Biochemist: This site on Acinetobacter baylyi nicotinamidase mixes greasy side chains with polar loop backbone. How does a nanobody cover the first while replacing the hydrogen bonds the second makes with water?

The target is: MLELRMKQANNCALIVVDVQNGFTPGGNLAVAGADQIIPCINQLGTCFDTIVITQDWHPHNHISFASNHLGKQPFDTIQLPYGPQVLWPSHCVQGTQDAELHPALDLPTAQLIIRKGFHRNIDSYSAFMEADRHTSTGLAGYLKERGIDTVYIVGIATDFCVAWTAIDASKAGLNSYVIIDACKAIDMNGSLQHAWQEMLASGVQRISSRNILV

The starting nanobody is: EVQLVESGGGLVQAGGSLRLFCAASGFTVSTYMMAWLRQAPGKRREWVATITSSESIYYADSVKDRFTISRDNAKNTVSLQMNSLKPEDTAIYFCARLNIERLGMPYTFTWYWGQGTQVTVSS

Structure prediction before any mutation:
């Protein structure tokens, strides 16, 4: 009981990535078993004074949707001015149920919800910076103003939005942790293994929720 | 040698059901992202469904709740169960294997296709 209620230091933040209907069973880009991490995330939320939630929030005509490209299919790759872009099934469209946070997510003390991917012509994975590697979300500034130097990252998907967020956090000078049992991966032909290689090479550390909760 | 052989196509009445099979050889289907696509006469190839190695599953809006993709690892096959068929579902159905290109993030992909099986839905 005591260890389960122990707060992390006030320079630490929990970043809860994209726990939305669209990415859980029944969603338009569902990740198998992704709803199973939610009870753990809710418990982790009791351990942090600073909690940030991120949310994919795409316009219906977003450039990453395969349906907006004549003759293209989901999981095709196209070239955009900012580089290669994987095309996705339409998901997390602004104002739809698919874009809503999952109803089992229970983080009443979360102070910030950051929406990402709302610029029509720029995809987003990272909670810090859009896929053009130039357009900021404002998260780094928010964390700096709060004196945050350490982030613990959970959510969906380990090999995409979580990985990009964790790497960008490390590049921004934060101590970056991913709580592995509070994340779920898509794993597209080895993308999970590759994402871990890149995260570890960037100084991201992986940790179990047990190291936080008990 | 990698091969994908589709079967199970045929003629069916509107509202009927049909099950397609994709037999894979030269690789293990459970380690790849596998998909079904279709092409109606005079139309562009259309994505239908995908199953990942971790069993995440995605469907095109036009087939969601009517079609079910599945995998049988023991038989090394991928299947597509098609229910409530409509004349608009008439097409050649292709099984495909998605390959990740080993670039850094963002990831990129290429496709390897089977030869297809004809599905015809009569009104």
């Amino acid at each position: 009981m005591l260890e389960l209620r122990m707060k992390q230091a006030n320079n630490c933040a929990l970043i809860v990535v994209d726990v939305q209907n669209g990415f859980t069973p029944g969603g338009n880009l569902a990740v198998a078993g992704a709803d199973q991490i939610i009870p753990c995330i809710n418990q982790l939320g009791t351990c942090f004074d600073t909690i940030v939630i991120t949310q994919d929030w795409h316009p219906h005509n977003h450039i990453s949707f395969a349906s907006n490209h004549l003759g293209k299919q989901p999981f095709d790759t196209i070239q955009l001015p900012y580089g290669p872009q994987v095309l996705w099934p339409s998901h997390c469209v602004q104002g739809t149920q698919d874009a809503e946070l999952h109803p089992a997510l229970d983080l009443p003390t979360a102070q910030l919800i950051i929406r990402k991917g709302f610029h029509r012509n720029i995809d987003s994975y990272s909670a810090f910076m859009e896929a053009d590697r130039h357009t900021s979300t404002g998260l780094a500034g928010y964390l700096k103003e709060r004196g945050i130097d350490t982030v613990y990252i959970v959510g969906i998907a380990t090999d995409f939005c979580v990985a990009w967020t964790a790497i960008d956090a490390s590049k921004a000078g934060l101590n970056s942790y991913v709580i592995i049992d509070a994340c779920k991966a898509i794993d597209m032909n080895g993308s999970l293994q590759h994402a871990w290689q890149e995260m570890l090479a960037s100084g991201v550390q992986r940790i179990s929720s047990r190291n936080i909760l008990v | 040698e990698v091969q994908l052989v589709e079967s199970g196509g045929g003629l069916v009445q509107a509202g009927g059901s049909l099950r397609l099979f994709c037999a894979a050889s030269g690789f293990t289907v459970s380690t790849y992202m596998m998909a079904w696509l279709r092409q109606a006469p005079g139309k562009r190839r259309e994505w239908v469904a995908t199953i990942t190695s971790s069993e995440s599953i995605y469907y095109a809006d036009s087939v969601k709740d009517r079609f079910t993709i599945s995998r049988d690892n023991a038989k090394n096959t991928v299947s597509l169960q098609m229910n409530s068929l409509k004349p608009e579902d008439t097409a050649i159905y292709f099984c495909a294997r998605l390959n990740i290109e080993r670039l850094g993030m963002p990831y990129t992909f290429t496709w390897y296709w089977g030869q297809g099986t004809q599905v015809t839905v009569s009104s």

Structural biologist: We can take it swap by swap. All structures and outcomes here are computed predictions, plausible but unmeasured. Numbering runs sequentially along each chain, without an antibody scheme, and every swap is in the binder. Each mutant is compared with the baseline, the best design so far.

Biochemist: Is Thr50Pro/Glu55Val an upgrade?

Structural biologist: No, more of a predicted sidegrade, so the baseline stays. In CDR2, Glu55 only grazes the target, whereas valine rests against target Ala30, Val31 and Ile186. But position 50 loses target Phe75, and binder Ser53 and Ser56 lose hydrogen bonds. Gains and losses may cancel.

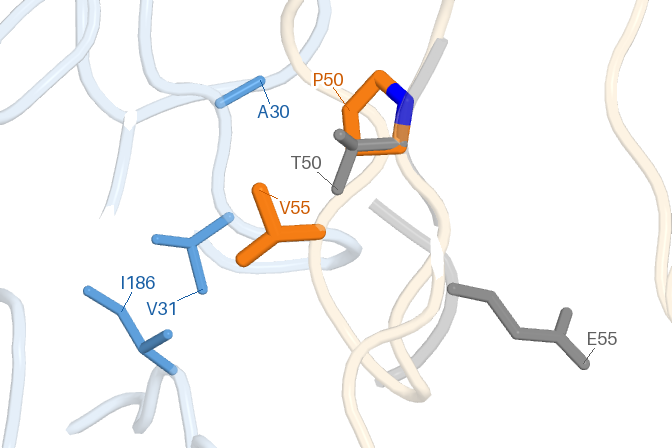
Thr50Pro/Glu55Val, with the old binder overlaid on the new pose, old side chains gray, new ones orange, and target Ala30, Val31 and Ile186 blue. Here and below, any dashes link polar atoms that lie close in one sampled model; a bond that most other predictions lack is treated as absent in the text.

Biochemist: Evaluate Ser53Thr: better binder, worse binder, or equivalent?

Structural biologist: Equivalent in the model, and not kept. Either hydroxyl at this CDR2 position bonds to the backbone of target Asp187, and the extra methyl seems to add nothing.

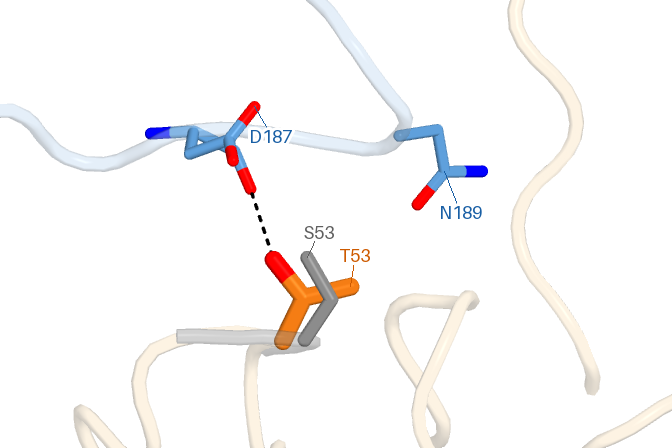
Ser53Thr beside target Asp187 and Asn189.

Biochemist: Ser54Ala/Met105Leu: good idea or bad idea for binding?

Structural biologist: Good idea; predicted affinity rises, and this becomes the baseline. In CDR2, Ala54 gives up serine's hydrogen bond to target Ile186. In CDR3, Met105 lies against the target's helical Ala163, Trp164 and Glu198, while leucine keeps only Trp164. These losses don't explain the gain. Perhaps the less flexible leucine is cheaper to immobilize, but neither swap can be credited alone.

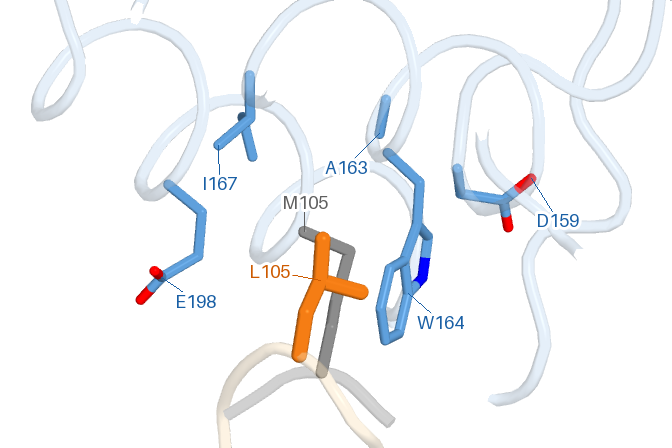
Met105Leu among target Ala163, Trp164, Ile167 and Glu198.

Biochemist: How would Ser53His/Ser56His change the interaction with the target?

Structural biologist: It is expected to weaken it, so both serines stay. His53 bonds to the backbone of target Ile186 instead of Asp187. His56 trades a bond to target Ala32 for contact with Ala30, which binder Tyr58 releases. The rings may be too bulky for CDR2's fit against these loops.

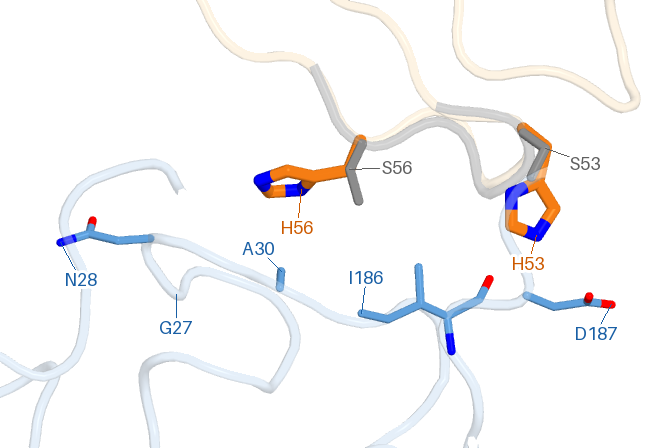
Ser53His/Ser56His near target Asn28, Ala30, Ile186 and Asp187, with the old binder overlaid on the new pose.

Biochemist: Comment on whether Leu103Glu favours or disfavours binding.

Structural biologist: It probably disfavours binding in the model, so leucine stays. Both CDR3 side chains lean on target His194, in a helix. Partly burying a charge could carry a cost, though that shared contact doesn't settle it.

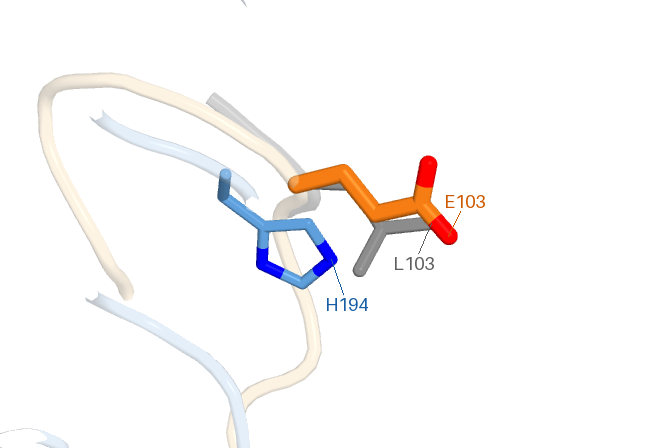
Leu103Glu beside target His194.

Biochemist: If you tried Ser53Thr/Tyr58His, what would you anticipate?

Structural biologist: A decline in predicted binding, so neither is kept. In CDR2, Tyr58 covers target Leu29, Ala30 and Phe75 and bonds to Ala30's backbone. Histidine lets go of Ala30 altogether. That may outweigh the extra bond Thr53 makes to the side chain of target Asp187.

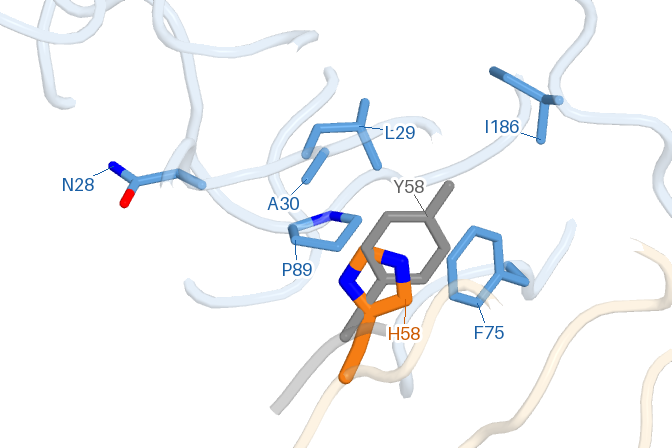
Tyr58His with target Leu29, Ala30 and Phe75.

Biochemist: Is Ser53Thr alone an upgrade on the current baseline?

Structural biologist: No, a predicted downgrade, and serine stays. The nanobody shifts, position 53 loses its bond to target Asp187, and binder Thr50 and Ser56 lose their hold on target Phe75 and Ala32. The same swap is neutral in the starting design, so its effect apparently depends on the surrounding sequence.

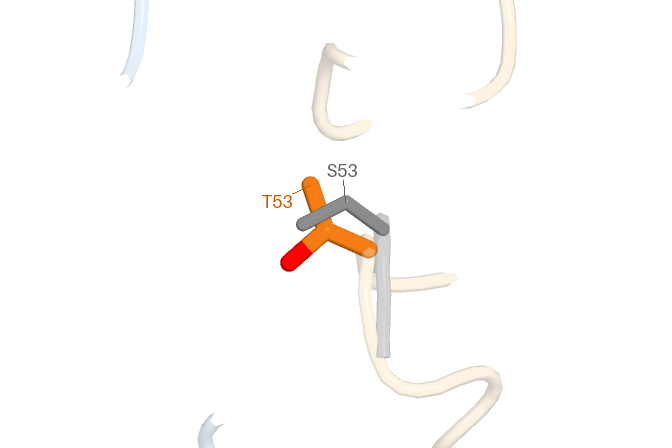
Ser53Thr, with the old binder overlaid on the new pose.

Biochemist: Evaluate Ser53Ala/Leu103Phe: better, worse, or equivalent?

Structural biologist: A worse binder, by prediction, so it is dropped. Phenylalanine sits against target His194 as leucine does, but alanine has no hydroxyl for the backbone of target Asp187. That missing bond is a plausible cause, though the swaps aren't separated.

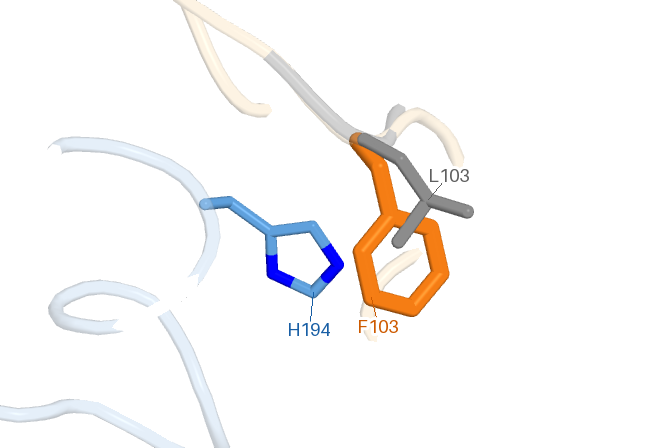
Leu103Phe beside target His194.

Biochemist: Glu55Asp: good idea or bad idea?

Structural biologist: Good idea, modestly; computed affinity rises slightly, and Asp55 joins the baseline. The CDR2 side chain shortens and keeps its charge. Both versions merely brush target Ala32, so the contacts offer no explanation.

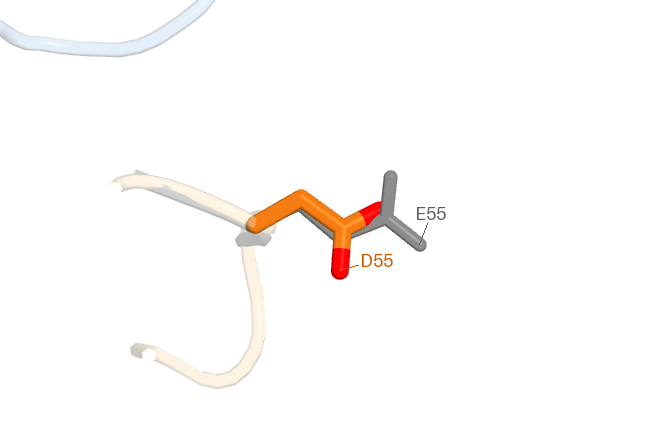
Glu55Asp in the binder.

Biochemist: How would Phe109Leu change the interaction?

Structural biologist: The prediction is that it weakens it, so Phe109 stays. This CDR3 ring nestles against target Val86 and Met188, while its backbone bonds to target Thr77. Leucine preserves the bond and the Val86 contact but loses Met188. It probably fills this hydrophobic space less well.

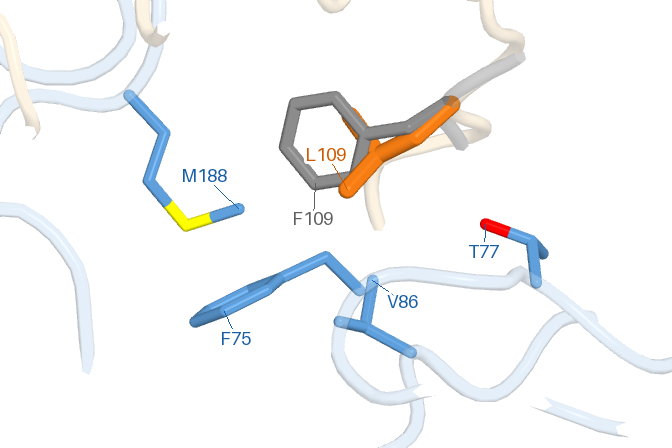
Phe109Leu among target Phe75, Thr77, Val86 and Met188.

Biochemist: Does Thr31Ser/Phe109Leu favour or disfavour binding?

Structural biologist: It disfavours modelled binding and isn't kept. Position 31, in CDR1, skims target Asn189 either way. Here Leu109 does reach target Met188, plus Phe75 and Val86, so losing Met188 can't be the whole story. The ring's size and flat shape may matter.

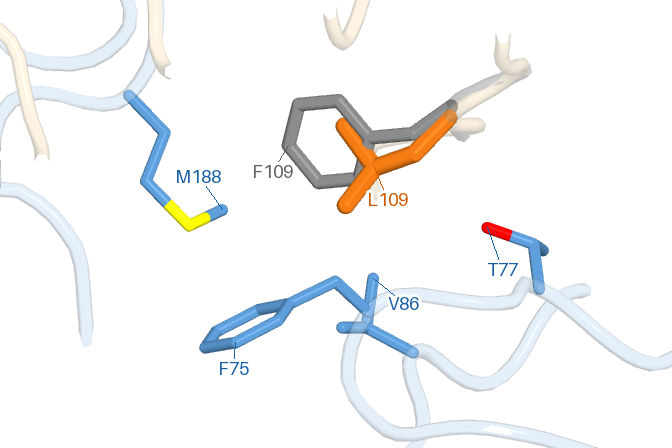
Phe109Leu in the double mutant, with target Phe75, Thr77, Val86 and Met188.

Biochemist: What would you anticipate from Ser56Met?

Structural biologist: A large decline in predicted binding; serine stays. Methionine spreads over target Asn28, Leu29 and Ala30 but forfeits the hydroxyl's bond to Ala32's backbone. Binder Ser53 also loses its bond to target Asp187. Greasy contact seems a poor substitute for a close polar fit here.

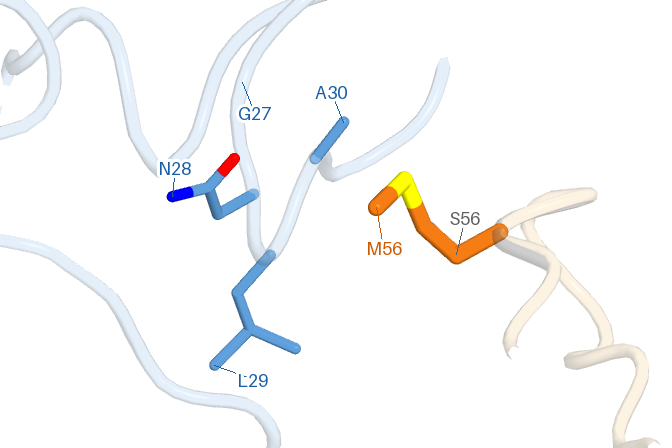
Ser56Met near target Asn28, Leu29 and Ala30, with the old binder overlaid on the new pose.

Biochemist: Is Ser53Thr/Tyr58Asn an upgrade?

Structural biologist: No, a sidegrade in the model, leaving the baseline unchanged. Thr53 keeps the bond to target Asp187. Asn58 loses tyrosine's packing against target Ala30 and Phe75 but, unlike histidine, still bonds to Ala30's backbone. That bond may matter more than the ring.

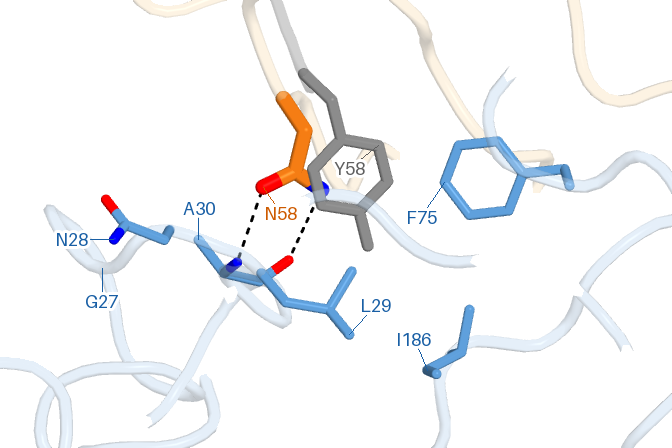
Tyr58Asn with target Leu29, Ala30 and Phe75.

Biochemist: Evaluate Ala54Asn: better, worse, or equivalent?

Structural biologist: A worse binder, as computed, so alanine stays. It hardly meets the target, whereas asparagine bonds to the backbone of target Ala185 and Ile186 and presses on Asp187. Elsewhere, binder Leu98 loses its backbone bond to target Asn189. The new bonds may not repay that loss and the cost of stripping water from an amide.

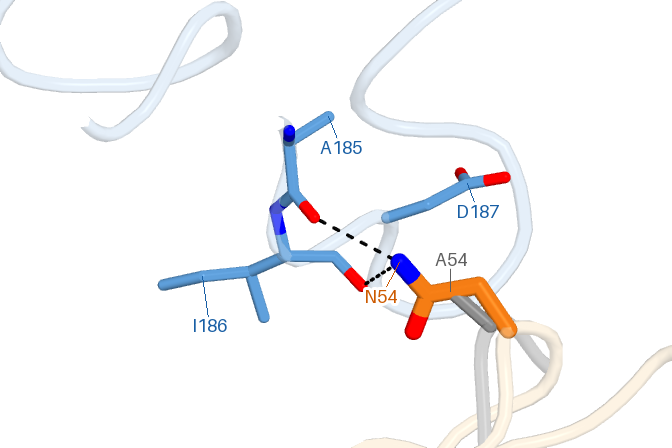
Ala54Asn beside target Ala185, Ile186 and Asp187.

Biochemist: Leu98Gln/Gly104Lys: good idea or bad idea?

Structural biologist: Neither, really. Predicted binding holds steady, and the baseline stands. In CDR3, Gln98 replaces leucine's packing against target Phe75 with a bond to its backbone, perhaps an even trade. Lys104, like glycine, scarcely reaches target Glu198 and forms no steady salt bridge.

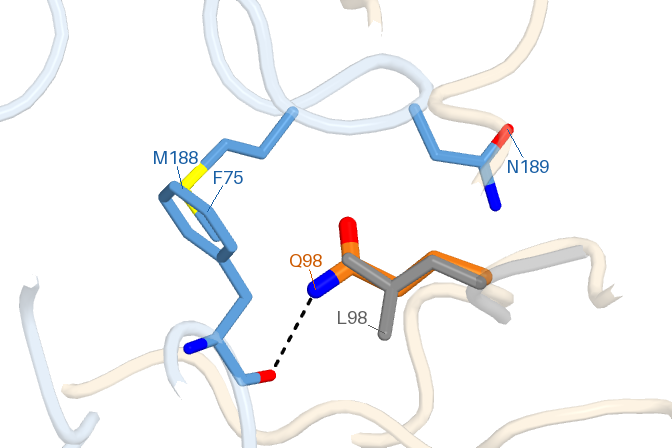
Leu98Gln with target Phe75, Met188 and Asn189.

Biochemist: How would Tyr58Asn/Phe109Leu change the interaction?

Structural biologist: It would weaken it, according to the model, so neither is kept. Asn58 bonds to the backbone of target Leu29 and Ala30 but leaves Phe75, and Leu109 exchanges target Met188 for Phe75. Since Phe109Leu is unfavourable alone, it is the likelier cause.

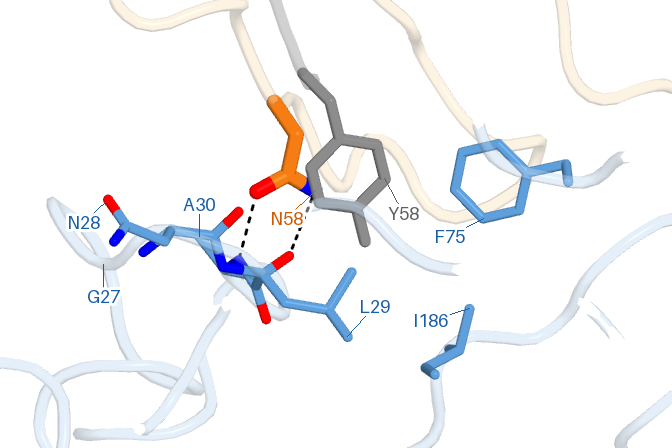
Tyr58Asn near target Asn28, Leu29, Ala30 and Phe75.

Biochemist: Comment on whether Thr31Gln/Pro106Leu favours or disfavours binding.

Structural biologist: It favours predicted binding and becomes the baseline. Gln31, like threonine, only grazes target Asn189. In CDR3, Leu106 keeps proline's contact with target Trp164 but loses Pro84. Elsewhere, binder Ser53, Leu98 and Ile100 gain contacts with the target's Met188–Asn189 stretch, while binder Tyr107 loses a bond to target Ser191. Removing proline may let CDR3 settle differently, but neither swap is isolated.

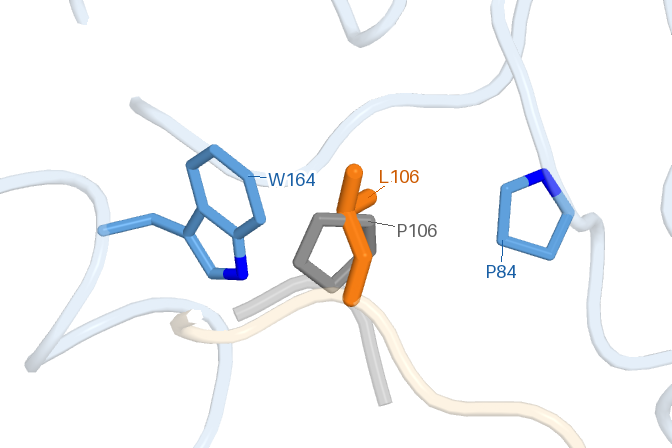
Pro106Leu with target Pro84 and Trp164.

Biochemist: Which design comes out best overall?

Structural biologist: The one carrying Thr31Gln/Ser54Ala/Glu55Asp/Met105Leu/Pro106Leu. It is predicted to be far better than the start, with a confidently modelled interface.

Its sequence is: EVQLVESGGGLVQAGGSLRLFCAASGFTVSQYMMAWLRQAPGKRREWVATITSADSIYYADSVKDRFTISRDNAKNTVSLQMNSLKPEDTAIYFCARLNIERLGLLYTFTWYWGQGTQVTVSS

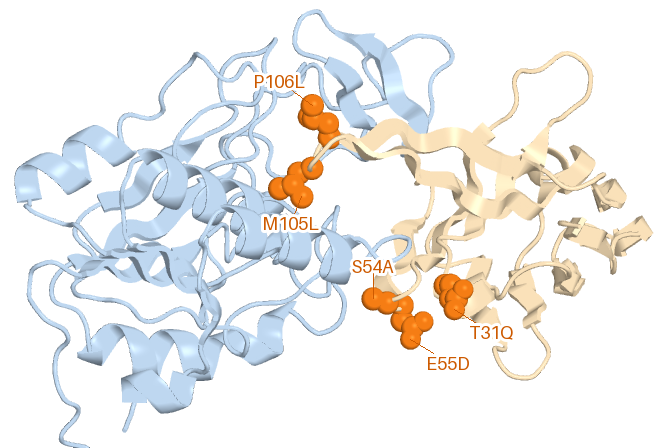
The whole final complex, with the target pale blue, the binder pale orange and side chains that differ from the start as orange spheres.

Biochemist: So what does this target want from a binder?

Structural biologist: The predictions favour hydrophobic packing from CDR3. Binder Leu105 and Leu106 meet the helical patch around target Trp164, though each arrives with a partner swap. Binder Tyr107 covers target Phe160 and His194, and Phe109, preferred over leucine, sits among target Phe75, Val86 and Met188. Binder Met33 and Trp47 add contacts around target Phe75 and Pro74, but, like Tyr107, they are never varied.

In CDR2, the predictions favour polar groups that reach loop backbone: small serines at 53 and 56 for target Asp187 and Ala32, and tyrosine, or possibly asparagine, at 58 for target Ala30. Alanine suits 54, and aspartate has a slight edge at 55. They argue against bulk at 56, asparagine at 54 and probably a negative charge at 103. Extra contacts alone are no assurance of better predicted binding.